# A nanobody against a phage baseplate protein

Consider a lysine that sits on a helix, beside an exposed strand. Its long hydrocarbon stem offers a surface to pack against, and its charged tip can donate hydrogen bonds. It belongs to our target, a phage baseplate protein from Oceanospirillaceae, and our binder is a 121-residue nanobody. None of these binders has been made or assayed, so every structure and outcome here is a computed prediction.

Target: MIGLSRKTGQLLSGWDYFTELAEDALTTQLGSREKRRDYGSRLPELLSRITGDDVLMLAKVYAAQTFVHPPNNLAHFFKADRILAGRHDTGLWLKISGIWQGKPVQFEVSVYANRP

Starting nanobody: QVQLVESGGGLVQAGGSLRLSCAASGFTISTAVLYWYRQAPGKEREWVAAIYPGIDETRYADSVKGRFTISRDNAKNTVYLQMNSLKPEDTAVYYCNVLVLPPHEPAEFYWGQGTQVTVSA

Modelled complex:
Amino acid sequence: MIGLSRKTGQLLSGWDYFTELAEDALTTQLGSREKRRDYGSRLPELLSRITGDDVLMLAKVYAAQTFVHPPNNLAHFFKADRILAGRHDTGLWLKISGIWQGKPVQFEVSVYANRP
Amino acid sequence: QVQLVESGGGLVQAGGSLRLSCAASGFTISTAVLYWYRQAPGKEREWVAAIYPGIDETRYADSVKGRFTISRDNAKNTVYLQMNSLKPEDTAVYYCNVLVLPPHEPAEFYWGQGTQVTVSA
Repeated sequence: MIGLSRKTGQLLSGWDYFTELAEDALTTQLGSREKRRDYGSRLPELLSRITGDDVLMLAKVYAAQTFVHPPNNLAHFFKADRILAGRHDTGLWLKISGIWQGKPVQFEVSVYANRP
Repeated sequence: QVQLVESGGGLVQAGGSLRLSCAASGFTISTAVLYWYRQAPGKEREWVAAIYPGIDETRYADSVKGRFTISRDNAKNTVYLQMNSLKPEDTAVYYCNVLVLPPHEPAEFYWGQGTQVTVSA
């Protein structure tokens, strides 16, 4: 898979491009994109209640939801098998393991307050 | 040991119905995320339905929306997929899949072995 980086405008391929797509989907609030209101995740909802009792459980649930959500177009490429979640000073972090195109992989994503 | 055992598959004519069951052991389904997937011959395994523990929200792939219903029975520790108005394109092996959510540990996915559904024209 190949595409342009949203961060740099340079061509990315393979795993690097996938992880950028996954980060974008995980950090984009559902309903926030005018042309794609069904794209994204519910993870940004947790930032307003970051100290809540079930926040880390919900972070894992919402991350898992993102990977099967059809508008995000991630499920064909990646099957998640393990999700960790935690807090840091300005938001949430996720460590996600799974299978990408037959290979075991792992990546991290942070969801920060005031992210668009 | 987490185990998932699917049942209820079989041969059915188009327009018919089946109810799949997934019996879970080694964890409590009431706090887990529960999924159904399917894999047609020669195709990739695809997501079909999910049920989430928080607000008891359900989600469906567009191809099954309005025809399939995912549900759970917490007392029996069992997940169901009610499949109505079946079509030949629904022919696949159906898999139960779970995200187990321990309070202070990583969440992990587990798979069942699958049950065959065949829909004849």

Numbering runs sequentially along each chain, without an antibody scheme. Our lysine is Lys60, and its helix also presents Met57, Val61, Ala64, Gln65 and Val68. The strand runs from Lys79 to Leu84. The nanobody's CDR3 loop spans the two, pairing backbone to backbone with the strand, while CDR1, CDR2 and the framework rest on the helix.

A script chooses the edits. Each design is built on, and compared with, the best so far, which we call the parent sequence.

## 1. p.Pro106Val

We begin with p.Pro106Val in CDR3, which is predicted to destabilize the complex. The proline lies against the target's Arg82 and Leu84; with valine, no reliable binding pose emerges. Losing the ring's hold on the backbone may matter in this particular loop. The parent sequence stays.

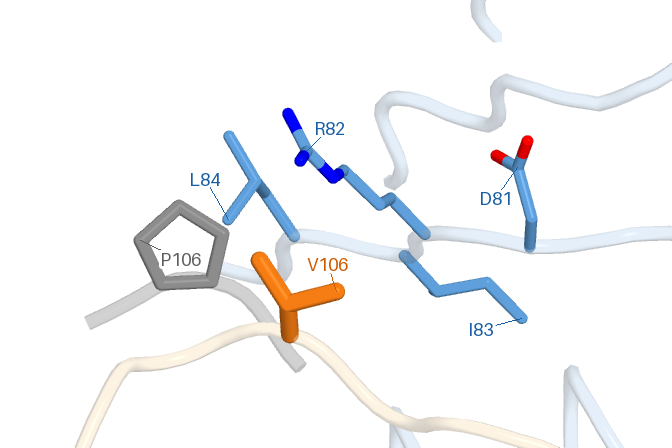
The p.Pro106Val edit near Arg82 and Leu84, with the old side chain gray, the new one orange and target residues blue. Here and below, any dashes link polar atoms that lie close in one sampled model; some don't hold up in repeat predictions, and the text doesn't count them.

## 2. p.Asp56Gly and p.Pro102Ser

With p.Asp56Gly in CDR2 and p.Pro102Ser in CDR3, predicted affinity rises. Position 56 has no lasting target contact before or after. Pro102 only grazes the target's Lys60, whereas Ser102 hydrogen-bonds to it through the backbone, and the binder's Pro103 now packs against target Met57. The loop may settle better without that proline, though this design cannot divide the credit. Both edits enter the parent sequence.

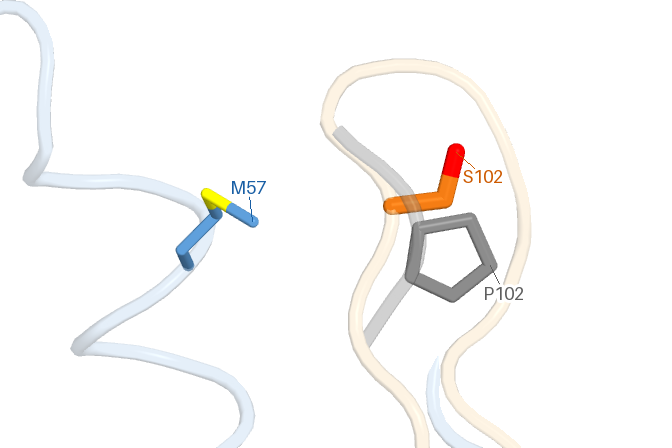
The p.Pro102Ser edit, with target Met57.

## 3. p.Pro106Val

On the updated parent sequence, p.Pro106Val is strongly disfavored by the calculation. Proline's packing on target Arg82 and Leu84 again gives way to an uncertain pose, so the two adopted edits do not make valine acceptable. We keep proline.

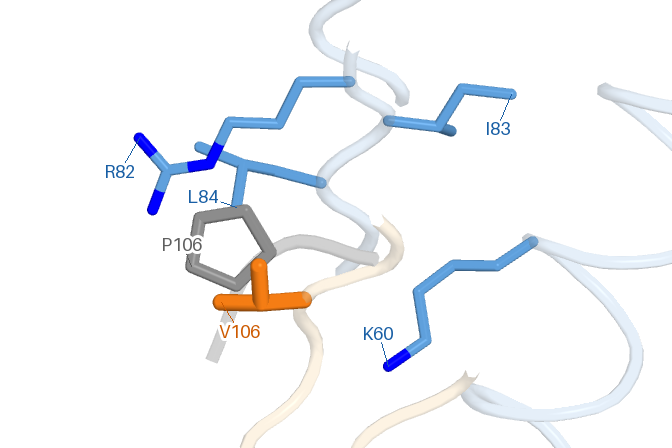
The p.Pro106Val edit, with target Lys60, Arg82, Ile83 and Leu84.

## 4. p.Glu57Ser and p.Phe109Trp

Combining p.Glu57Ser in CDR2 with p.Phe109Trp in CDR3 is computed to be very unfavorable. In the parent sequence, Glu57 forms a salt bridge with target Arg42, while Phe109 rests on target Ala80 and Asp81 and pairs with the latter's backbone. The variant cannot be placed with confidence. Serine gives up the charge and tryptophan may be too bulky; either could be responsible.

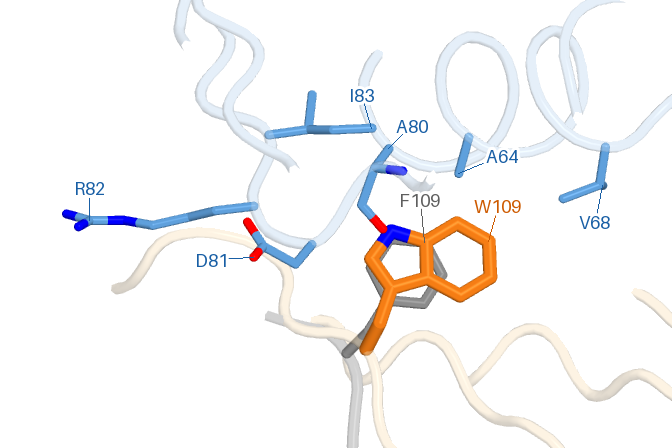
The p.Phe109Trp edit among target Ala64, Val68 and Ala80 to Ile83.

## 5. p.Tyr52Gln and p.Leu101Phe

Next come p.Tyr52Gln in CDR2 and p.Leu101Phe in CDR3, and predicted affinity falls sharply. Tyr52 covers the target's Val61 and Gln65, and Leu101 covers its Met57 and Val61. No dependable pose remains. Removing one ring and adding another plausibly spoils the fit over this hydrophobic patch, and neither edit is kept.

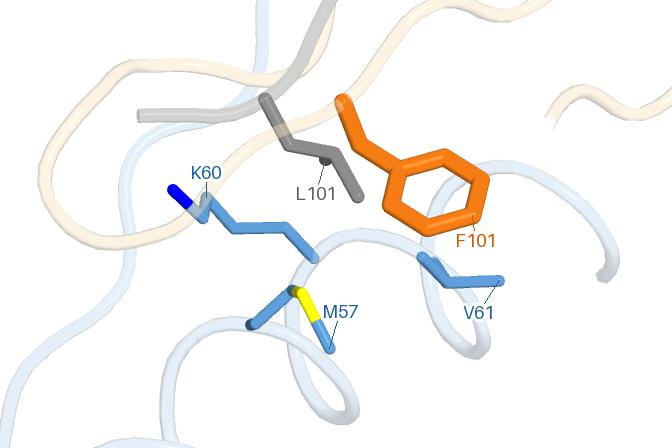
The p.Leu101Phe edit, with target Met57, Lys60 and Val61.

## 6. p.Ala107Ser

The CDR3 edit p.Ala107Ser is predicted to stabilize the complex greatly. Alanine already packs against target Lys60 and pairs with the backbone of target Ile83. Serine keeps both contacts and adds a hydrogen bond to the lysine. Elsewhere, the binder's Arg45 gains a backbone hydrogen bond to target Lys79, and its Phe109 reaches Ile83.

A hydroxyl seems well suited here, small enough to fit between helix and strand yet able to engage the lysine. Ser107 joins the parent sequence.

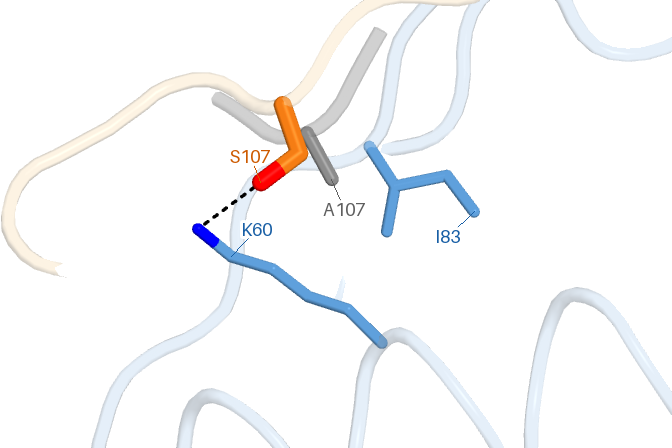
The p.Ala107Ser edit, with target Lys60 and Ile83.

## 7. p.Pro106Val

With Ser107 in place, p.Pro106Val is computed to be unfavorable. This time valine packs on target Arg82 and Leu84 just as proline does. The binder's His104 even gains a backbone hydrogen bond to target Lys60, and its Glu105 pairs with Ala85 and touches Trp93. These added contacts do not explain the loss, and proline stays.

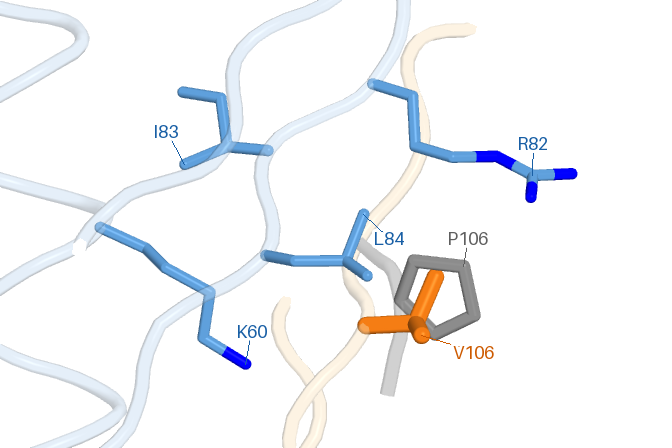
The p.Pro106Val edit beside target Lys60 and Arg82 to Leu84.

## 8. p.Arg59Phe and p.Glu105His

The calculation strongly disfavors p.Arg59Phe in CDR2 together with p.Glu105His in CDR3. Either residue at 59 merely brushes target Gln65. Glu105 lightly touches target Lys60 and Leu84, while histidine makes a backbone hydrogen bond to the lysine. The contacts leave so large a drop unexplained, although both edits remove a charge. We discard the pair.

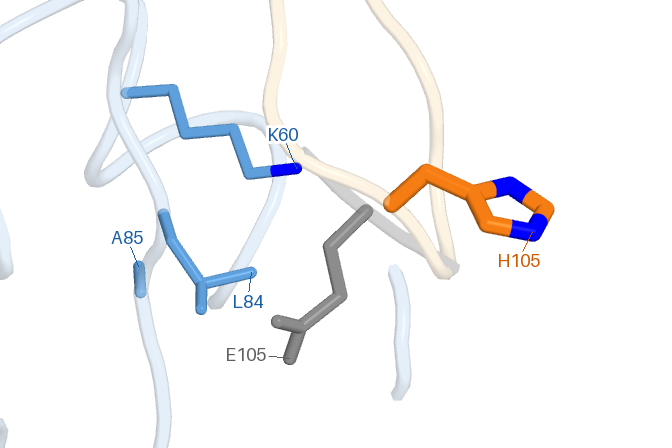
The p.Glu105His edit, with target Lys60, Leu84 and Ala85.

## 9. p.Leu99Asn

For p.Leu99Asn in CDR3, predicted affinity falls steeply. The leucine makes only glancing contact with target Lys60, Ala64 and Ile83, yet asparagine leaves the pose unresolved. Leucine may fill a nonpolar space or support the loop, roles that a shorter, polar side chain would serve poorly. It stays.

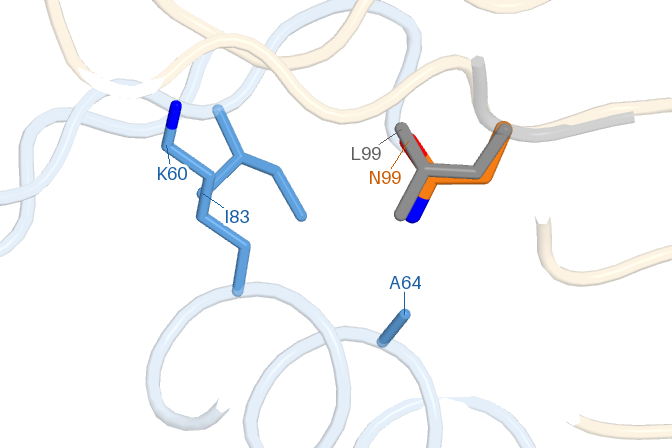
The p.Leu99Asn edit laid onto the parent sequence's pose, with target Lys60, Ala64 and Ile83.

## 10. p.Leu99Tyr and p.Glu105Thr

Two CDR3 edits, p.Leu99Tyr and p.Glu105Thr, are predicted to destabilize the complex severely. Both original residues lie lightly against target Lys60, and the variant has no trustworthy pose. Position 99 may need leucine's size as well as its nonpolar character, but the threonine prevents a firm conclusion. Neither edit goes forward.

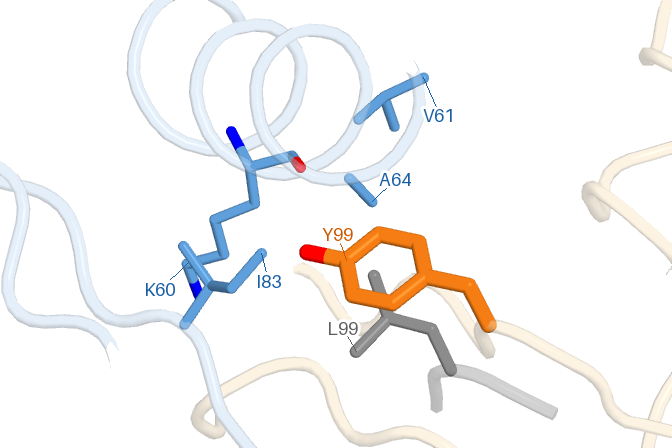
The p.Leu99Tyr edit, with target Lys60, Val61, Ala64 and Ile83.

## 11. p.Pro106Glu

With p.Pro106Glu, predicted affinity is essentially unchanged. Glutamate preserves the packing on target Arg82 and Leu84 and adds a salt bridge to the arginine. That bridge may gain little because it competes with water, or because the binder's Glu108 already pairs with Arg82. Proline is evidently replaceable, but the parent sequence stands.

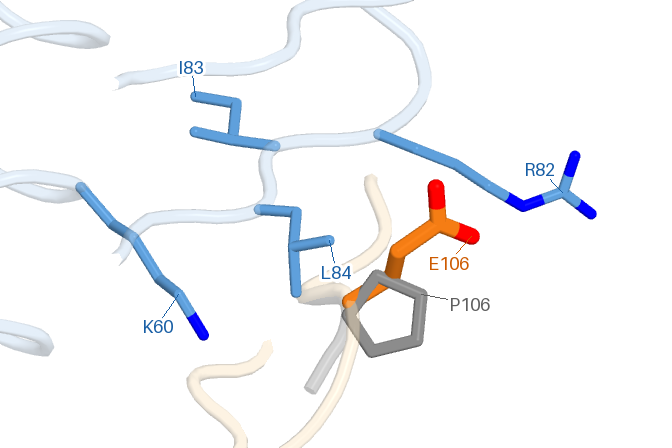
The p.Pro106Glu edit, with target Lys60, Arg82, Ile83 and Leu84.

## 12. p.Ser102Pro

The reversion p.Ser102Pro is computed to be highly unfavorable. Serine's backbone hydrogen-bonds to target Lys60, and with proline the model no longer settles on a pose. This isolates one edit from design 2 and suggests that the ring resists the shape the loop takes beside the lysine. Serine remains.

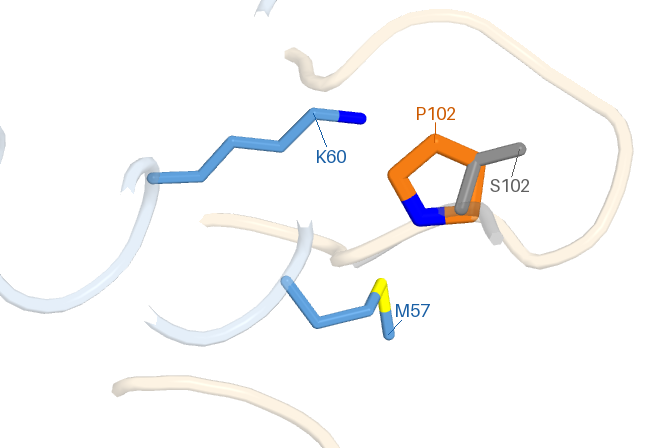
The p.Ser102Pro edit laid onto the parent sequence's pose, with target Met57 and Lys60.

## 13. p.Tyr52His and p.Pro106Glu

Pairing p.Tyr52His with p.Pro106Glu is heavily disfavored by the calculation. Histidine packs on target Gln65 as tyrosine does, and Glu106 again bridges to target Arg82. Since the glutamate alone is about neutral, suspicion falls on histidine. Its smaller ring may cover the helix less well, though the contacts show no clear loss. We drop both.

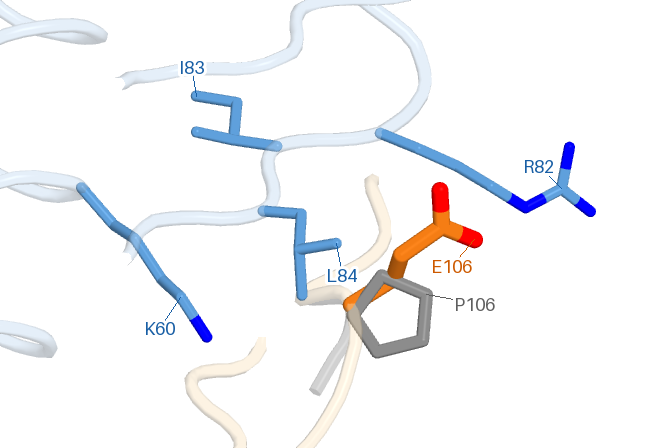
The p.Pro106Glu edit beside target Lys60 and Arg82 to Leu84.

## 14. p.Ser102Arg and p.Pro106Val

Together, p.Ser102Arg and p.Pro106Val are predicted to stabilize the complex. Arg102 keeps the backbone hydrogen bond to target Lys60, and Val106 keeps the packing on target Arg82 and Leu84, so the contacts offer no explanation. Valine alone is unfavorable on each earlier parent sequence, which points to arginine or to the combination, but we have no design with arginine alone. Both edits enter the parent sequence.

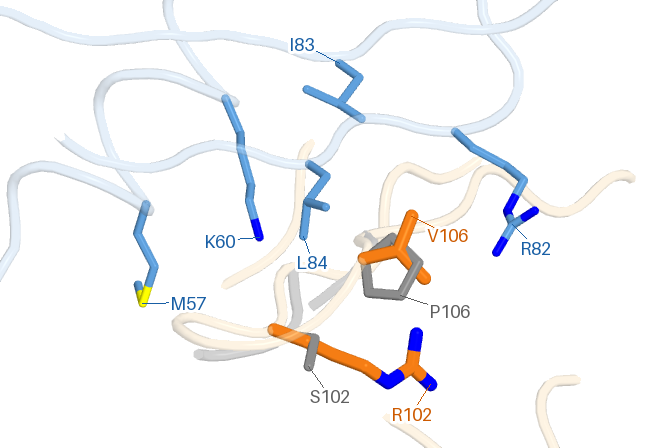
The p.Ser102Arg and p.Pro106Val edits, with target Met57, Lys60 and Arg82 to Leu84.

## 15. p.Ser107His and p.Glu108Tyr

When p.Ser107His accompanies p.Glu108Tyr in CDR3, predicted affinity falls a long way. Ser107 links target Lys60 and Ile83, and Glu108 forms a salt bridge with target Arg82. The variant yields no credible pose. Histidine may crowd the serine's space, and tyrosine cannot supply the negative charge, so both are plausible causes. The parent sequence holds.

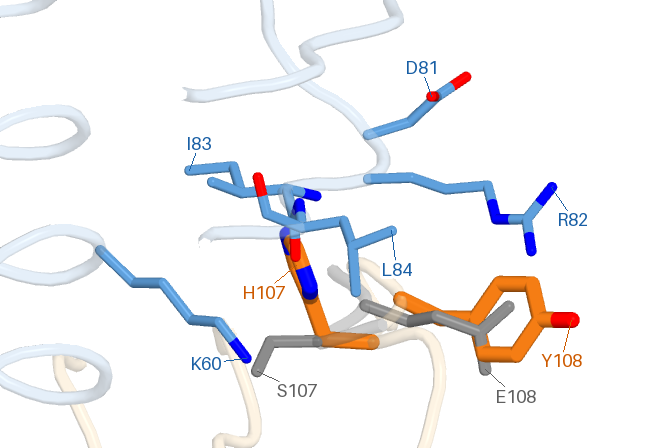
The p.Ser107His and p.Glu108Tyr edits laid onto the parent sequence's pose, with target Lys60 and Asp81 to Leu84.

## 16. p.Arg102Trp and p.Pro103Leu

The CDR3 pair p.Arg102Trp and p.Pro103Leu is disfavored by the calculation. Tryptophan retains the backbone hydrogen bond to target Lys60, and leucine packs on target Met57 as proline does. With contacts unchanged, the cost may lie in the lost charge or in loop shape. Neither edit is adopted.

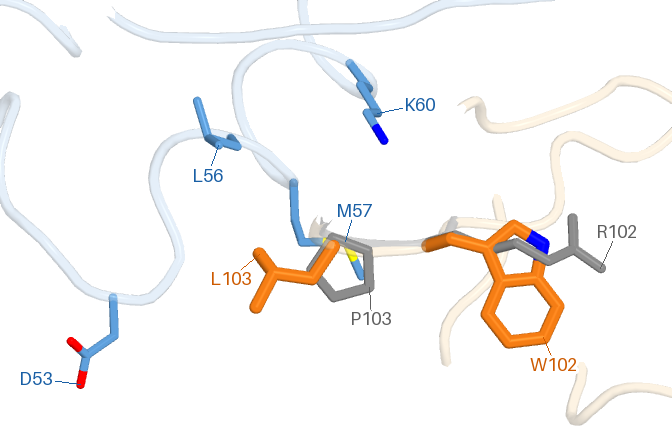
The p.Arg102Trp and p.Pro103Leu edits, with target Asp53, Leu56, Met57 and Lys60.

## 17. p.Tyr52Glu and p.Glu108Ser

A design carrying p.Tyr52Glu and p.Glu108Ser is computed to be unfavorable. Glu52 still packs on target Gln65 and adds a hydrogen bond to it. Ser108, however, loses the salt bridge and packing with target Arg82, and only skims that residue and Asp81. The new bond apparently cannot repay the lost bridge, the lost ring, or both. We keep the parent sequence.

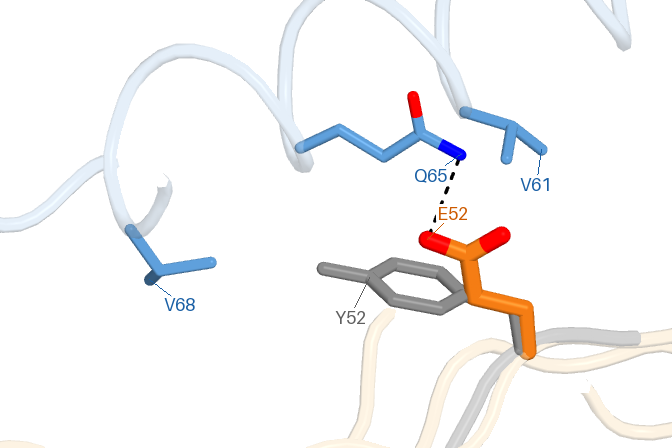
The p.Tyr52Glu edit, with target Val61, Gln65 and Val68.

## 18. p.Val106Pro and p.Phe109Ser

With p.Val106Pro and p.Phe109Ser, predicted affinity falls. Proline packs where valine does. Ser109 keeps the backbone pairing with target Asp81 and adds a hydrogen bond to it, but gives up phenylalanine's contact with target Ala80 and Ile83.

Other contacts shift too. The binder's Asn97 and Trp111 engage target Lys79 as its Arg45 lets go, its Glu57 bridges to target Arg42, and its Leu101 leaves target Lys60. Lost nonpolar packing is a plausible cause, though the proline may contribute. Both edits are set aside.

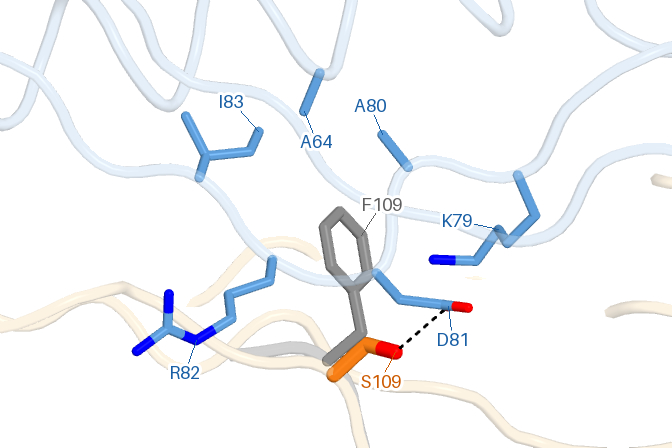
The p.Phe109Ser edit, with target Ala64 and Lys79 to Ile83.

## 19. p.Phe109Tyr

The edit p.Phe109Tyr is computed to be roughly neutral. Tyrosine reproduces the packing on target Ala80, Asp81 and Ile83 and the backbone pairing with Asp81. The shared ring seems to do the work, with the hydroxyl merely tolerated. Phenylalanine stays.

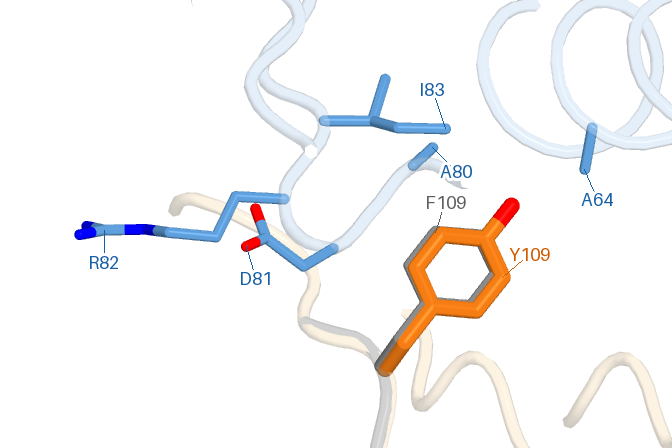
The p.Phe109Tyr edit, with target Ala64 and Ala80 to Ile83.

## What this target wants

The best design is design 14, which differs from the start by p.Asp56Gly, p.Pro102Arg, p.Pro106Val and p.Ala107Ser. Its predicted affinity is far higher than the starting nanobody's, and its interface is modelled with confidence.

Final nanobody: QVQLVESGGGLVQAGGSLRLSCAASGFTISTAVLYWYRQAPGKEREWVAAIYPGIGETRYADSVKGRFTISRDNAKNTVYLQMNSLKPEDTAVYYCNVLVLRPHEVSEFYWGQGTQVTVSA

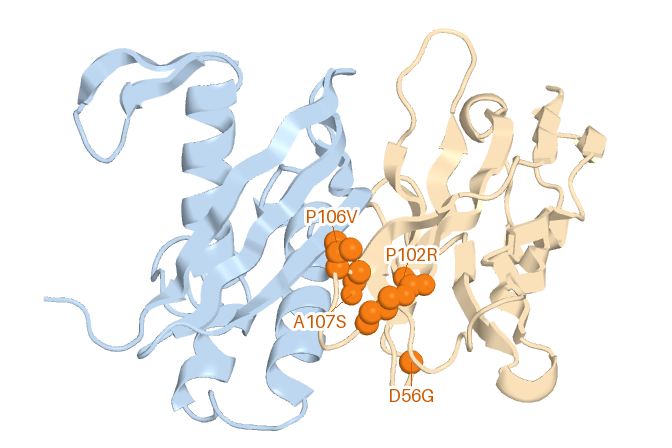
The whole final complex, with the target pale blue, the binder pale orange and side chains that differ from the start as orange spheres.

The predictions favor a CDR3 that surrounds the target's Lys60 while pairing with the neighboring strand. The clearest gain comes from a small hydroxyl side chain at binder position 107, which bonds to the lysine while its backbone pairs with target Ile83. Position 102 reaches the lysine through its backbone and does well with serine or arginine.

Along the strand, the calculations favor keeping binder Glu108 opposite target Arg82, and phenylalanine or tyrosine at 109 over target Ala80 and Ile83. Position 106 depends on context, with valine favored only alongside Arg102. On the helical side, they favor retaining the binder's Tyr52, Leu99, Leu101 and Pro103, although only Leu99 is edited alone. The binder's Val33, Tyr35 and Trp47, never edited, add packing on target Val61, Val68 and Pro70.

The predictions argue against proline at 102 and asparagine at 99 and, less certainly because the edits come in pairs, against bulkier residues at 99, 101 and 107 or tryptophan at 109. An extra hydrogen bond or salt bridge is not enough by itself: the favored designs preserve the existing packing and backbone pairing.